How does a small protein hold on to a surface that offers a little of everything? The site here mixes greasy patches (L68, F121, V136 and P143) with three positively charged lysines (K72, K120 and K145), one acid (E119), and stretches of strand and loop whose backbone can hydrogen-bond. A binder must cover the grease, answer the charges and satisfy the backbone, all with a few short helices. The target is a fimbrial protein from Stenotrophomonas; such proteins build the hair-like filaments that many bacteria display on their surface. Every structure and every binding outcome below is computed, not measured at the bench.

The target's sequence: MNLSPLPRLRTVALVCLAAGNGPVLADEAQLTIKGRVLVGTCVLDIPEVPLADLRAADVATGDLGMQLGTIKVKSCIAVKQVNLKFTGATAEGDKDHWKNTAPAGEAAEGMSIVLKDGEKFENILKSGDARSFAPVADAGSYPFKAGYYHAEGQAFTSGAVAASITVSADYN

The binder is a minibinder of 64 residues, and it begins as the current lead: NPQFPTKLSQEEMVEYARELGKHEGLSDDEIEELLEEIAENPELDSLSSIMAFIQRILQKSAQQ

Folding the sequences together gives this model.
Amino acid sequence: MNLSPLPRLRTVALVCLAAGNGPVLADEAQLTIKGRVLVGTCVLDIPEVPLADLRAADVATGDLGMQLGTIKVKSCIAVKQVNLKFTGATAEGDKDHWKNTAPAGEAAEGMSIVLKDGEKFENILKSGDARSFAPVADAGSYPFKAGYYHAEGQAFTSGAVAASITVSADYN
Amino acid sequence: NPQFPTKLSQEEMVEYARELGKHEGLSDDEIEELLEEIAENPELDSLSSIMAFIQRILQKSAQQ
Repeated sequence: MNLSPLPRLRTVALVCLAAGNGPVLADEAQLTIKGRVLVGTCVLDIPEVPLADLRAADVATGDLGMQLGTIKVKSCIAVKQVNLKFTGATAEGDKDHWKNTAPAGEAAEGMSIVLKDGEKFENILKSGDARSFAPVADAGSYPFKAGYYHAEGQAFTSGAVAASITVSADYN
Repeated sequence: NPQFPTKLSQEEMVEYARELGKHEGLSDDEIEELLEEIAENPELDSLSSIMAFIQRILQKSAQQ
């Protein structure tokens, strides 16, 4: 009979259950796994882009004196994508170009600011536009060019030229 | 009105890499490193690739 050791083992198991199983059931513990998804942030750093002085004799239709600039982010935490929004006053009757906001007594007339970006810097970057880029680890830069703009057939005067552009960032 | 990225030629990649690298403050030796990274990764043919390489070089220099 293959059951004779089993009944004795079951009787010993009942005694072992009283002694052996009680502590095992009482020794259960809970493993808790916790984490947190953080909201991504960076510090936005936008240096000024100074343009070279433009001589009146060199004024011509189109983009003039284009200079390279970058929009920088640093100290990024949990960021995969930077989303930029550009806003500011536009040139009168010209939503593609930025208004000259130099002080009225000093401002050149017939001059505005152009921003360009994209591959080969071909795209006009205008008020209301949005752009996205990815940082590398904790920092990154977005390249653009800025310059003067003079429309065909428009008269101009000498003076200061400046644009005030608000760059807003959010992060994913 | 080209809204979509235009691939840069290898000549354009080198030209923009020099211009952007200089603007970002890379030394002459770091610009050579940048051009080597571009040459080693010819499938990467965009400004965003150039900026990524520049950023990696800058981070490496900051660790020294």

Look first at how this lead is modelled to sit. From its N-terminal loop, T6 and L8 lie against the target's K120. Along helix 1, E12 and Y16 meet K120, Y16 also covers F121, E19 pairs with K145, L20 rests on L68, H23 holds the backbone of L68, and E24 reaches T70 and K72. Helix 3 brings L47 to E119 and F121, M51 to S141 and P143, Q55 to V136 and A139, and Q59 to the backbone of V136. Which of these can change?

Round one. What happens when helix 1 takes Y16I and helix 3 takes Q59A together?

Result: the pair is predicted to weaken binding greatly, and the current lead stays. Y16 had covered the target's K120 and F121; I16 only grazes E119. The side chain of Q59 had hydrogen-bonded to the backbone of V136, and A59 makes no lasting contact. Alanine has no polar group to replace that bond, which probably contributes, but the two losses cannot be separated.

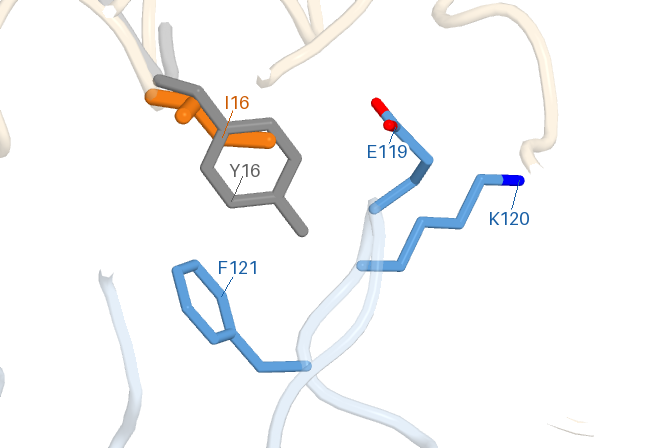
Y16I in close-up, with the old side chain in gray, the new one in orange and the target's E119, K120 and F121 in blue. Here and below, any dashes link polar atoms that lie close in one sampled model; only those that persist from model to model count as bonds in the text.

Round two. Can H23E in helix 1 and L47N at helix 3 be accommodated together?

Result: computed binding goes down sharply, so the lead is unchanged. H23 had used its side chain to hydrogen-bond to the backbone of L68 while lying over L68, G69 and T70. L47 had covered E119 and F121, with its own backbone bonded to E119. With both replaced, the model finds no dependable placement. Trading a greasy leucine for polar asparagine beside F121 is a likely cost, though H23E may matter as much.

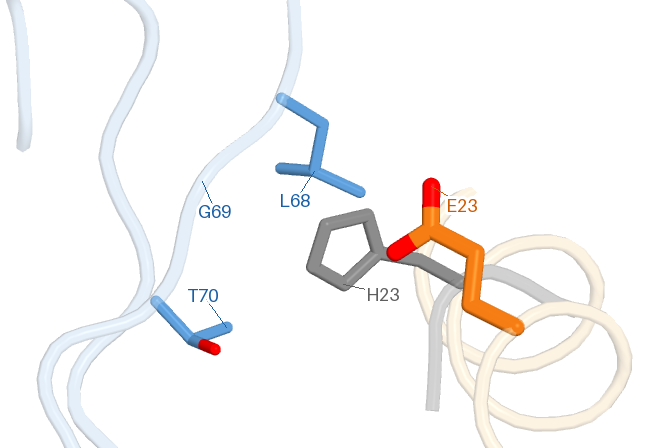
H23E laid onto the earlier design's pose, near the target's L68, G69 and T70.

Round three. E24 in helix 1 faces a lysine. Does it need its charge, or will the neutral look-alike in E24Q do?

Result: this replacement is predicted to impair binding, and the lead stands. E24 had formed a hydrogen bond to the target's T70 and a salt bridge to K72. Q24 merely brushes T70, K72 and S141. Glutamine is close in size but uncharged, so the missing attraction to K72 is a reasonable suspect.

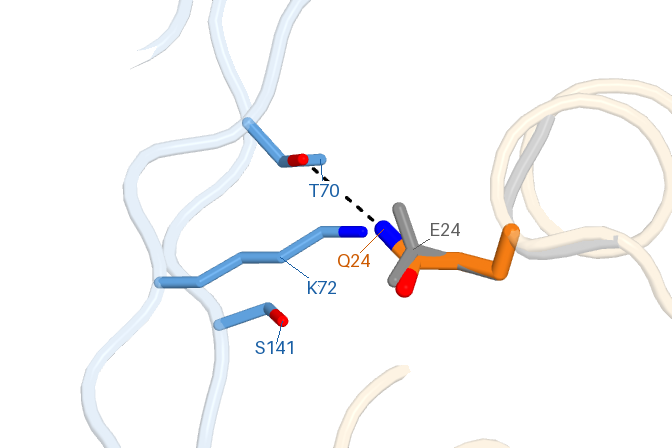
E24Q in close-up, with the target's T70, K72 and S141.

Round four. Suppose two acids arrive at once, K7E in the N-terminal loop and L47D at helix 3. Does the surface welcome them?

Result: the double replacement is predicted to weaken binding by a large margin; the lead is kept. K7 had only grazed K120, while L47 had covered E119 and F121. Neither new residue is placed with any confidence. A charged side chain is a poor match for the greasy face of F121, which may be part of the trouble, but the pair does not say how much each replacement costs.

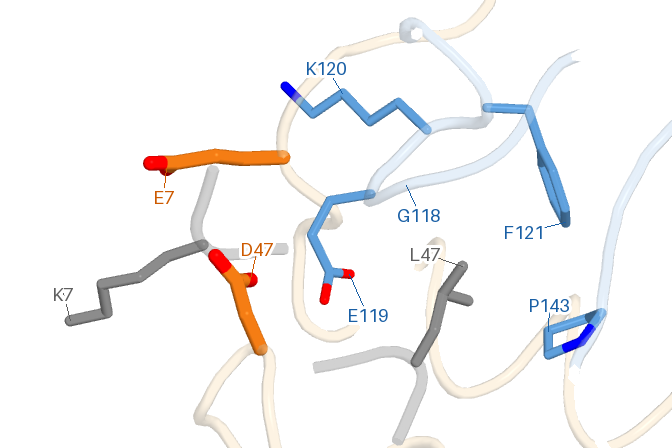
L47D and K7E laid onto the earlier design's pose, with the target's G118, E119, K120, F121 and P143.

Round five. What if K7E comes instead with Q3T, another change in the N-terminal loop?

Result: computed binding goes down, less drastically than in the previous round, and the lead remains. Residue 3 has no lasting contact with the target before or after, and residue 7 just grazes K120 in both versions. Elsewhere Y16 gains a hydrogen bond to the backbone of K120, and L20 gains contact with P143. These contacts do not explain the loss.

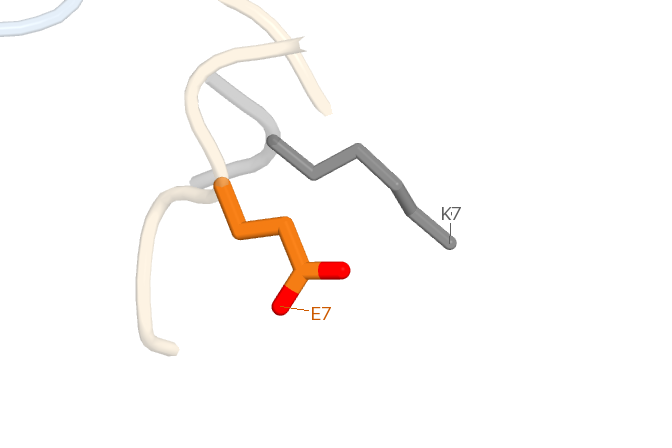
K7E in close-up, with no target residue near enough to be drawn.

Round six. Would L8F, a larger greasy residue in the N-terminal loop, work alongside L47E at helix 3?

Result: together they are predicted to impair binding severely, so the lead does not move. L8 had rested on K120, and L47 on E119 and F121; now neither position has a trustworthy pose. Glutamate puts a negative charge where leucine had met F121 and the acid E119, a plausible source of strain. L8F cannot be judged from this pairing.

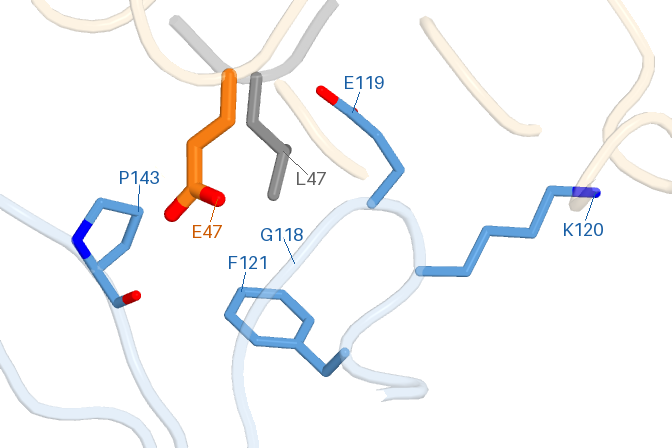
L47E laid onto the earlier design's pose, with the target's G118, E119, K120, F121 and P143.

Round seven. What do P5A, in the loop, and L20P, in the middle of helix 1, do together?

Result: a steep drop in binding is predicted, and the lead carries on. P5 had no lasting contact with the target, whereas L20 had rested on L68. The model can no longer place either residue reliably. Proline tends to disrupt a helix from within, so L20P is the likelier culprit, though the pair does not prove it.

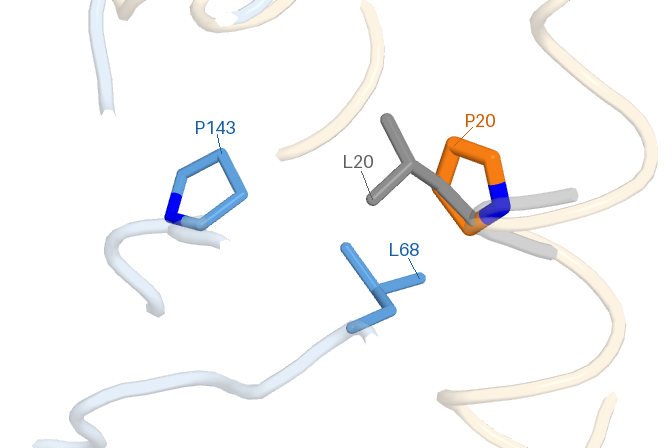
L20P laid onto the earlier design's pose, near the target's L68 and P143.

Round eight. Now reverse a charge with E19K in helix 1, and offer grease in place of an amide with Q59M in helix 3. What follows?

Result: computed binding goes down by a wide margin; the lead is retained. E19 had paired with the target's K145 and touched L68, but K19 only skims L68. Q59 had hydrogen-bonded to the backbone of V136, whereas M59 lies against A137 instead. Lysine facing lysine should repel, which likely hurts, but the cost of each replacement is not resolved.

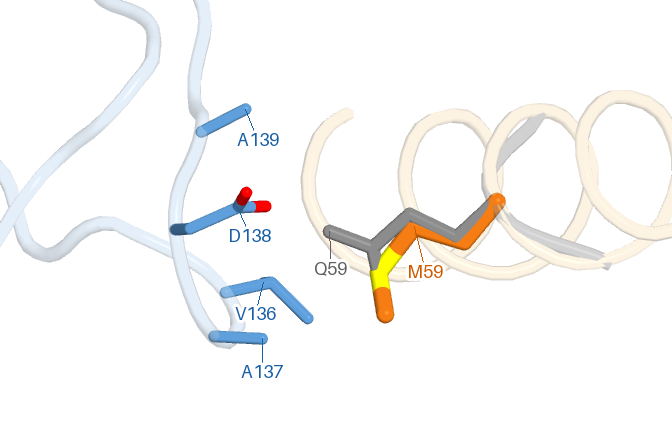
Q59M in close-up, with the target's V136, A137, D138 and A139.

Round nine. Turn to two loop positions that make no lasting contact with the target. Do P5S and L44E matter?

Result: the pair is predicted to leave binding about where it was, so the lead is not replaced. S5 now grazes the target's E119, and E44 is as detached as L44 was. T6 loses its contact with K120. Since neither changed residue had been holding the target, a small effect is unsurprising.

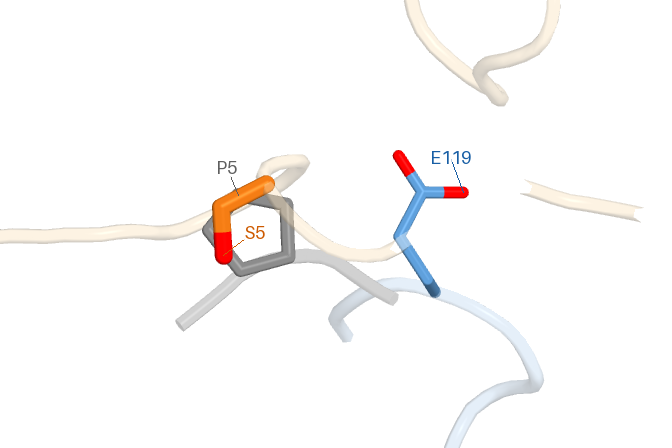
P5S in close-up, beside the target's E119.

Round ten. L8 rests on K120 from the N-terminal loop. What does L8S do on its own?

Result: this single replacement is predicted to weaken binding greatly, and the lead stays in place. S8 makes no lasting contact, and T6 and E12 also stop packing against K120, although L47 picks up P143. Serine is small and polar, so it probably cannot supply the greasy cover that leucine gave.

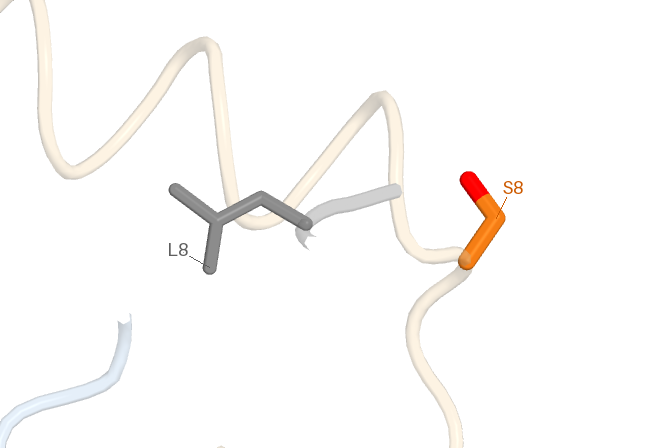
L8S, with the old binder laid onto the new pose and no target residue near enough to be drawn.

Round eleven. K7E has appeared twice with company. What does it do alone?

Result: it is predicted to impair binding, and the lead holds. Residue 7 grazes the target's K120 as lysine and as glutamate alike, while T6 loses its contact there. An acid near a lysine might have been expected to help, and the contacts do not show why it doesn't.

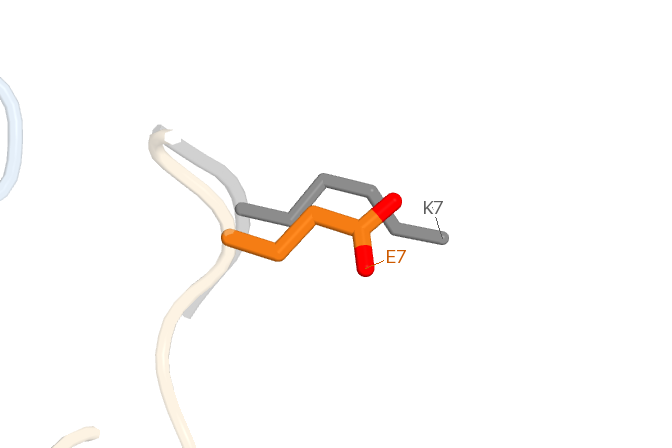
K7E on its own in close-up, with no target residue near enough to be drawn.

Round twelve. Return to helix 3 with Q59N, which keeps the amide but shortens the side chain. Is the bond to V136 kept?

Result: Q59N is predicted to improve binding, and it becomes part of the current lead. The bond is indeed kept: N59, like Q59, uses its side chain to hydrogen-bond to the backbone of V136. The listed contact is the same before and after, so it does not explain the gain.

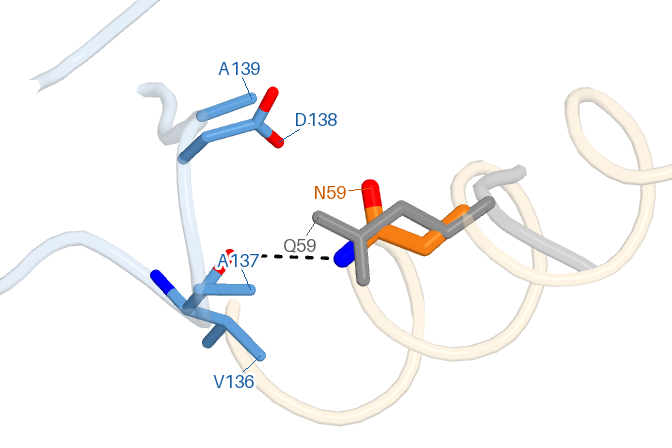
Q59N in close-up, with the target's V136, A137, D138 and A139.

Round thirteen. In this lead L8 touches both E119 and K120, and Y16 covers K120 and F121. Can polar residues serve, as L8Q and Y16S?

Result: the two replacements are predicted to weaken binding, so the lead is unaltered. Neither Q8 nor S16 keeps a lasting contact with the target. T6 and E12 also let go of K120, while L47 gains P143. Both changes give up greasy surface, the probable common thread, but their shares stay unknown.

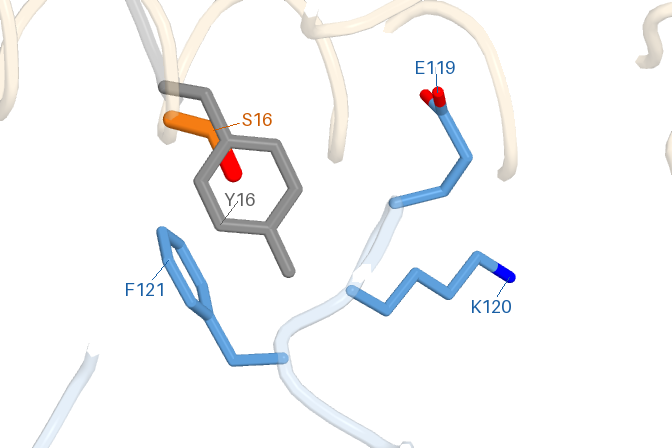
Y16S in close-up, with the target's E119, K120 and F121.

Round fourteen. Take the same two positions in another direction, with L8W in the loop and Y16M in helix 1. What now?

Result: computed binding goes up, and both replacements enter the current lead. W8 still covers the target's E119 and K120, and adds a hydrogen bond to E119. M16 keeps F121 but gives up K120. Nearby, E12 no longer packs on K120, and L47 moves its packing from E119 to P143. Tryptophan's broad aromatic ring, which also carries a polar N–H, may suit this spot, though the gain belongs to the pair.

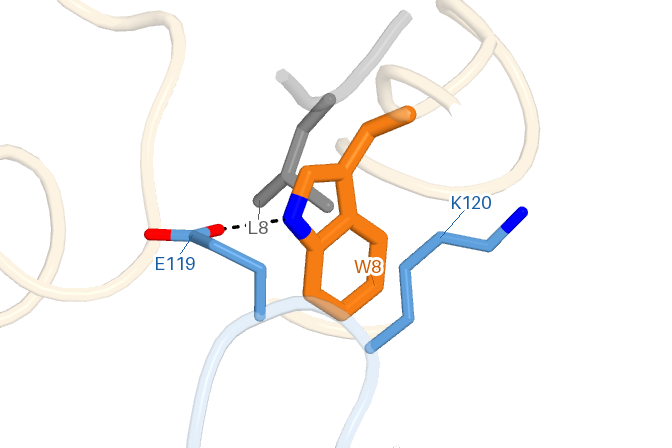
L8W in close-up, with the target's E119 and K120.

Round fifteen. In the new lead, E24 bonds to T70 and S141 and forms a salt bridge with K72. Does E24Q cost as much as it did before?

Result: this time binding is predicted to be essentially unchanged, and the lead keeps E24. Q24 loses T70 and the salt bridge to K72 but retains its hydrogen bond to S141. In round three glutamine held no firm bond at all, so this surviving one may explain the milder outcome.

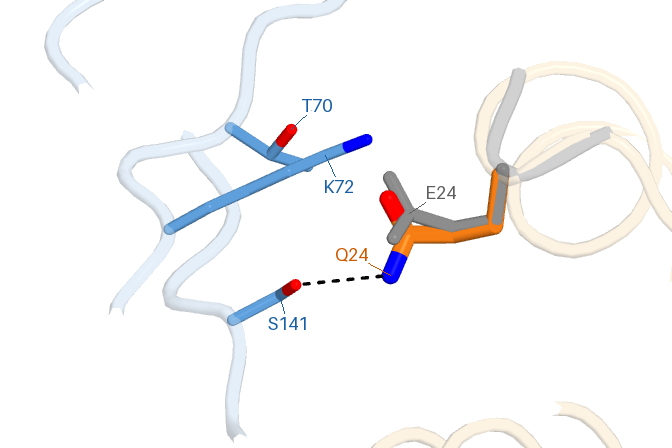
E24Q in the newer lead, with the target's T70, K72 and S141.

Round sixteen. L20 rests on L68 from helix 1. Will the smaller, more polar side chain of L20T do?

Result: L20T is predicted to impair binding, so the lead is kept. T20 still touches L68, presumably with less greasy surface. Further away, W8 loses its hydrogen bond to E119 and M51 its contact with S141, while S48 gains hydrogen bonds to E119 and L47 packs on E119 again.

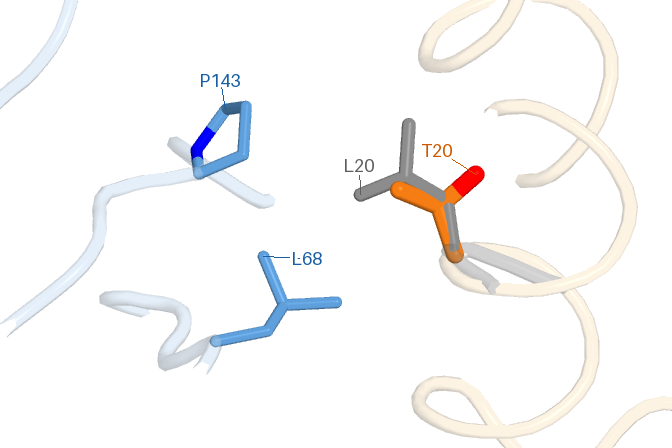
L20T in close-up, with the target's L68 and P143.

Round seventeen. L47 packs on F121 and P143, and its backbone bonds to E119. Would an aromatic ring do better, as in L47Y?

Result: L47Y is predicted to weaken binding severely, and the lead remains. No reliable pose emerges for Y47. Tyrosine is much bulkier than leucine, so a lack of room is a fair inference.

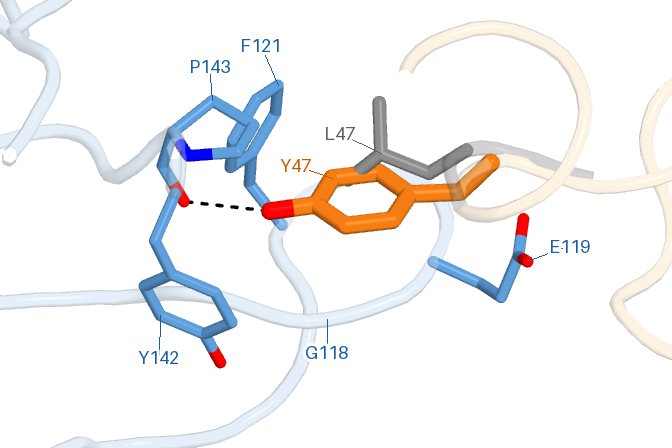
L47Y in close-up, with the target's G118, E119, F121, Y142 and P143.

Round eighteen. What about a ring without the hydroxyl, L47F, joined by S46Y in the loop just before it?

Result: computed binding goes down heavily, and the lead is not displaced. Yet F47 looks well connected: it covers G118, E119, F121 and P143, and keeps the backbone bond to E119. Y46 only grazes E119, as S46 did. The contacts do not account for the drop, and S46Y may share the blame.

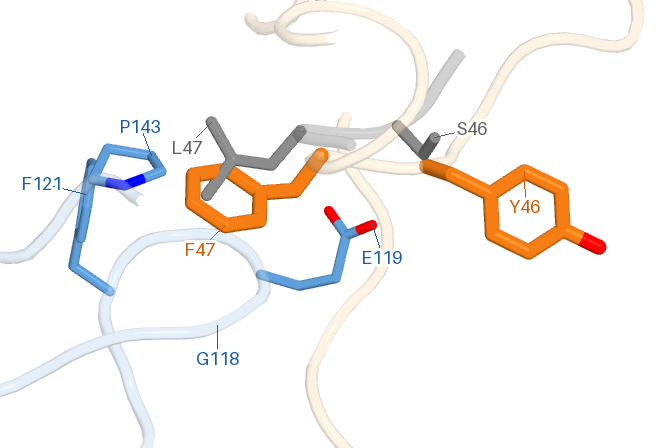
L47F and S46Y in close-up, with the target's G118, E119, F121 and P143.

The best design overall is therefore the lead from round fourteen, carrying L8W, Y16M and Q59N. It is predicted to bind far better than the starting design, with a confidently modelled interface: NPQFPTKWSQEEMVEMARELGKHEGLSDDEIEELLEEIAENPELDSLSSIMAFIQRILNKSAQQ

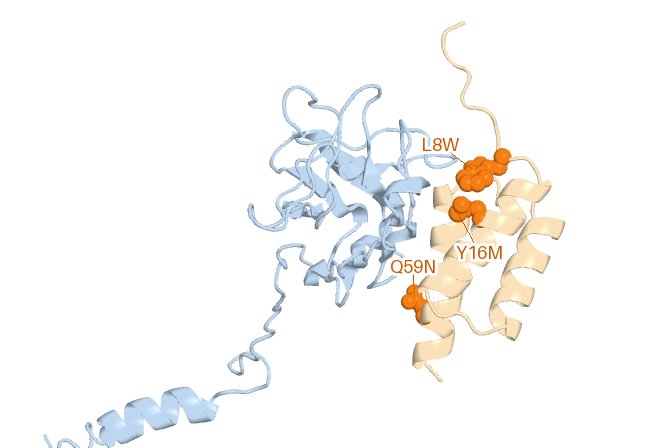
The whole final complex, with the target in pale blue, the binder in pale orange, and the side chains that differ from the start as orange spheres.

So what does this target want from a binder? Around E119, K120 and F121, the predictions favor greasy cover. Position 8 does best with tryptophan, tested alongside Y16M, and serine there is costly even alone. Position 16 seems to want a sizeable greasy side chain over F121; methionine sits in the best design, but every test there came with a partner. Position 47 favors leucine. Tyrosine alone is strongly disfavored, and asparagine, aspartate, glutamate and phenylalanine all fared badly in pairs, so polar, charged and bulky residues are all risky.

Near L68, leucine at position 20 is favored over threonine, and proline is best kept out of the helix. H23 is worth keeping for its bond to the backbone of L68, although its only test was a paired one. Facing the lysines, acids look useful: E19 for K145, where lysine did poorly in a pair, and E24 for K72, where glutamine costs something in one setting and almost nothing in another. E12 also pairs with K120, but was never varied. An acid near a lysine is no guarantee, as K7E shows.

At the far end of helix 3, position 59 favors a side chain that can hydrogen-bond to the backbone of V136, asparagine above glutamine. Alanine and methionine lose that bond, and both fell far behind in pairs. M51 and Q55 complete the contact with the target but remain untested. The broad advice the predictions favor is to cover the grease with greasy side chains that fit, answer lysines with acids, and keep the bonds to the backbone.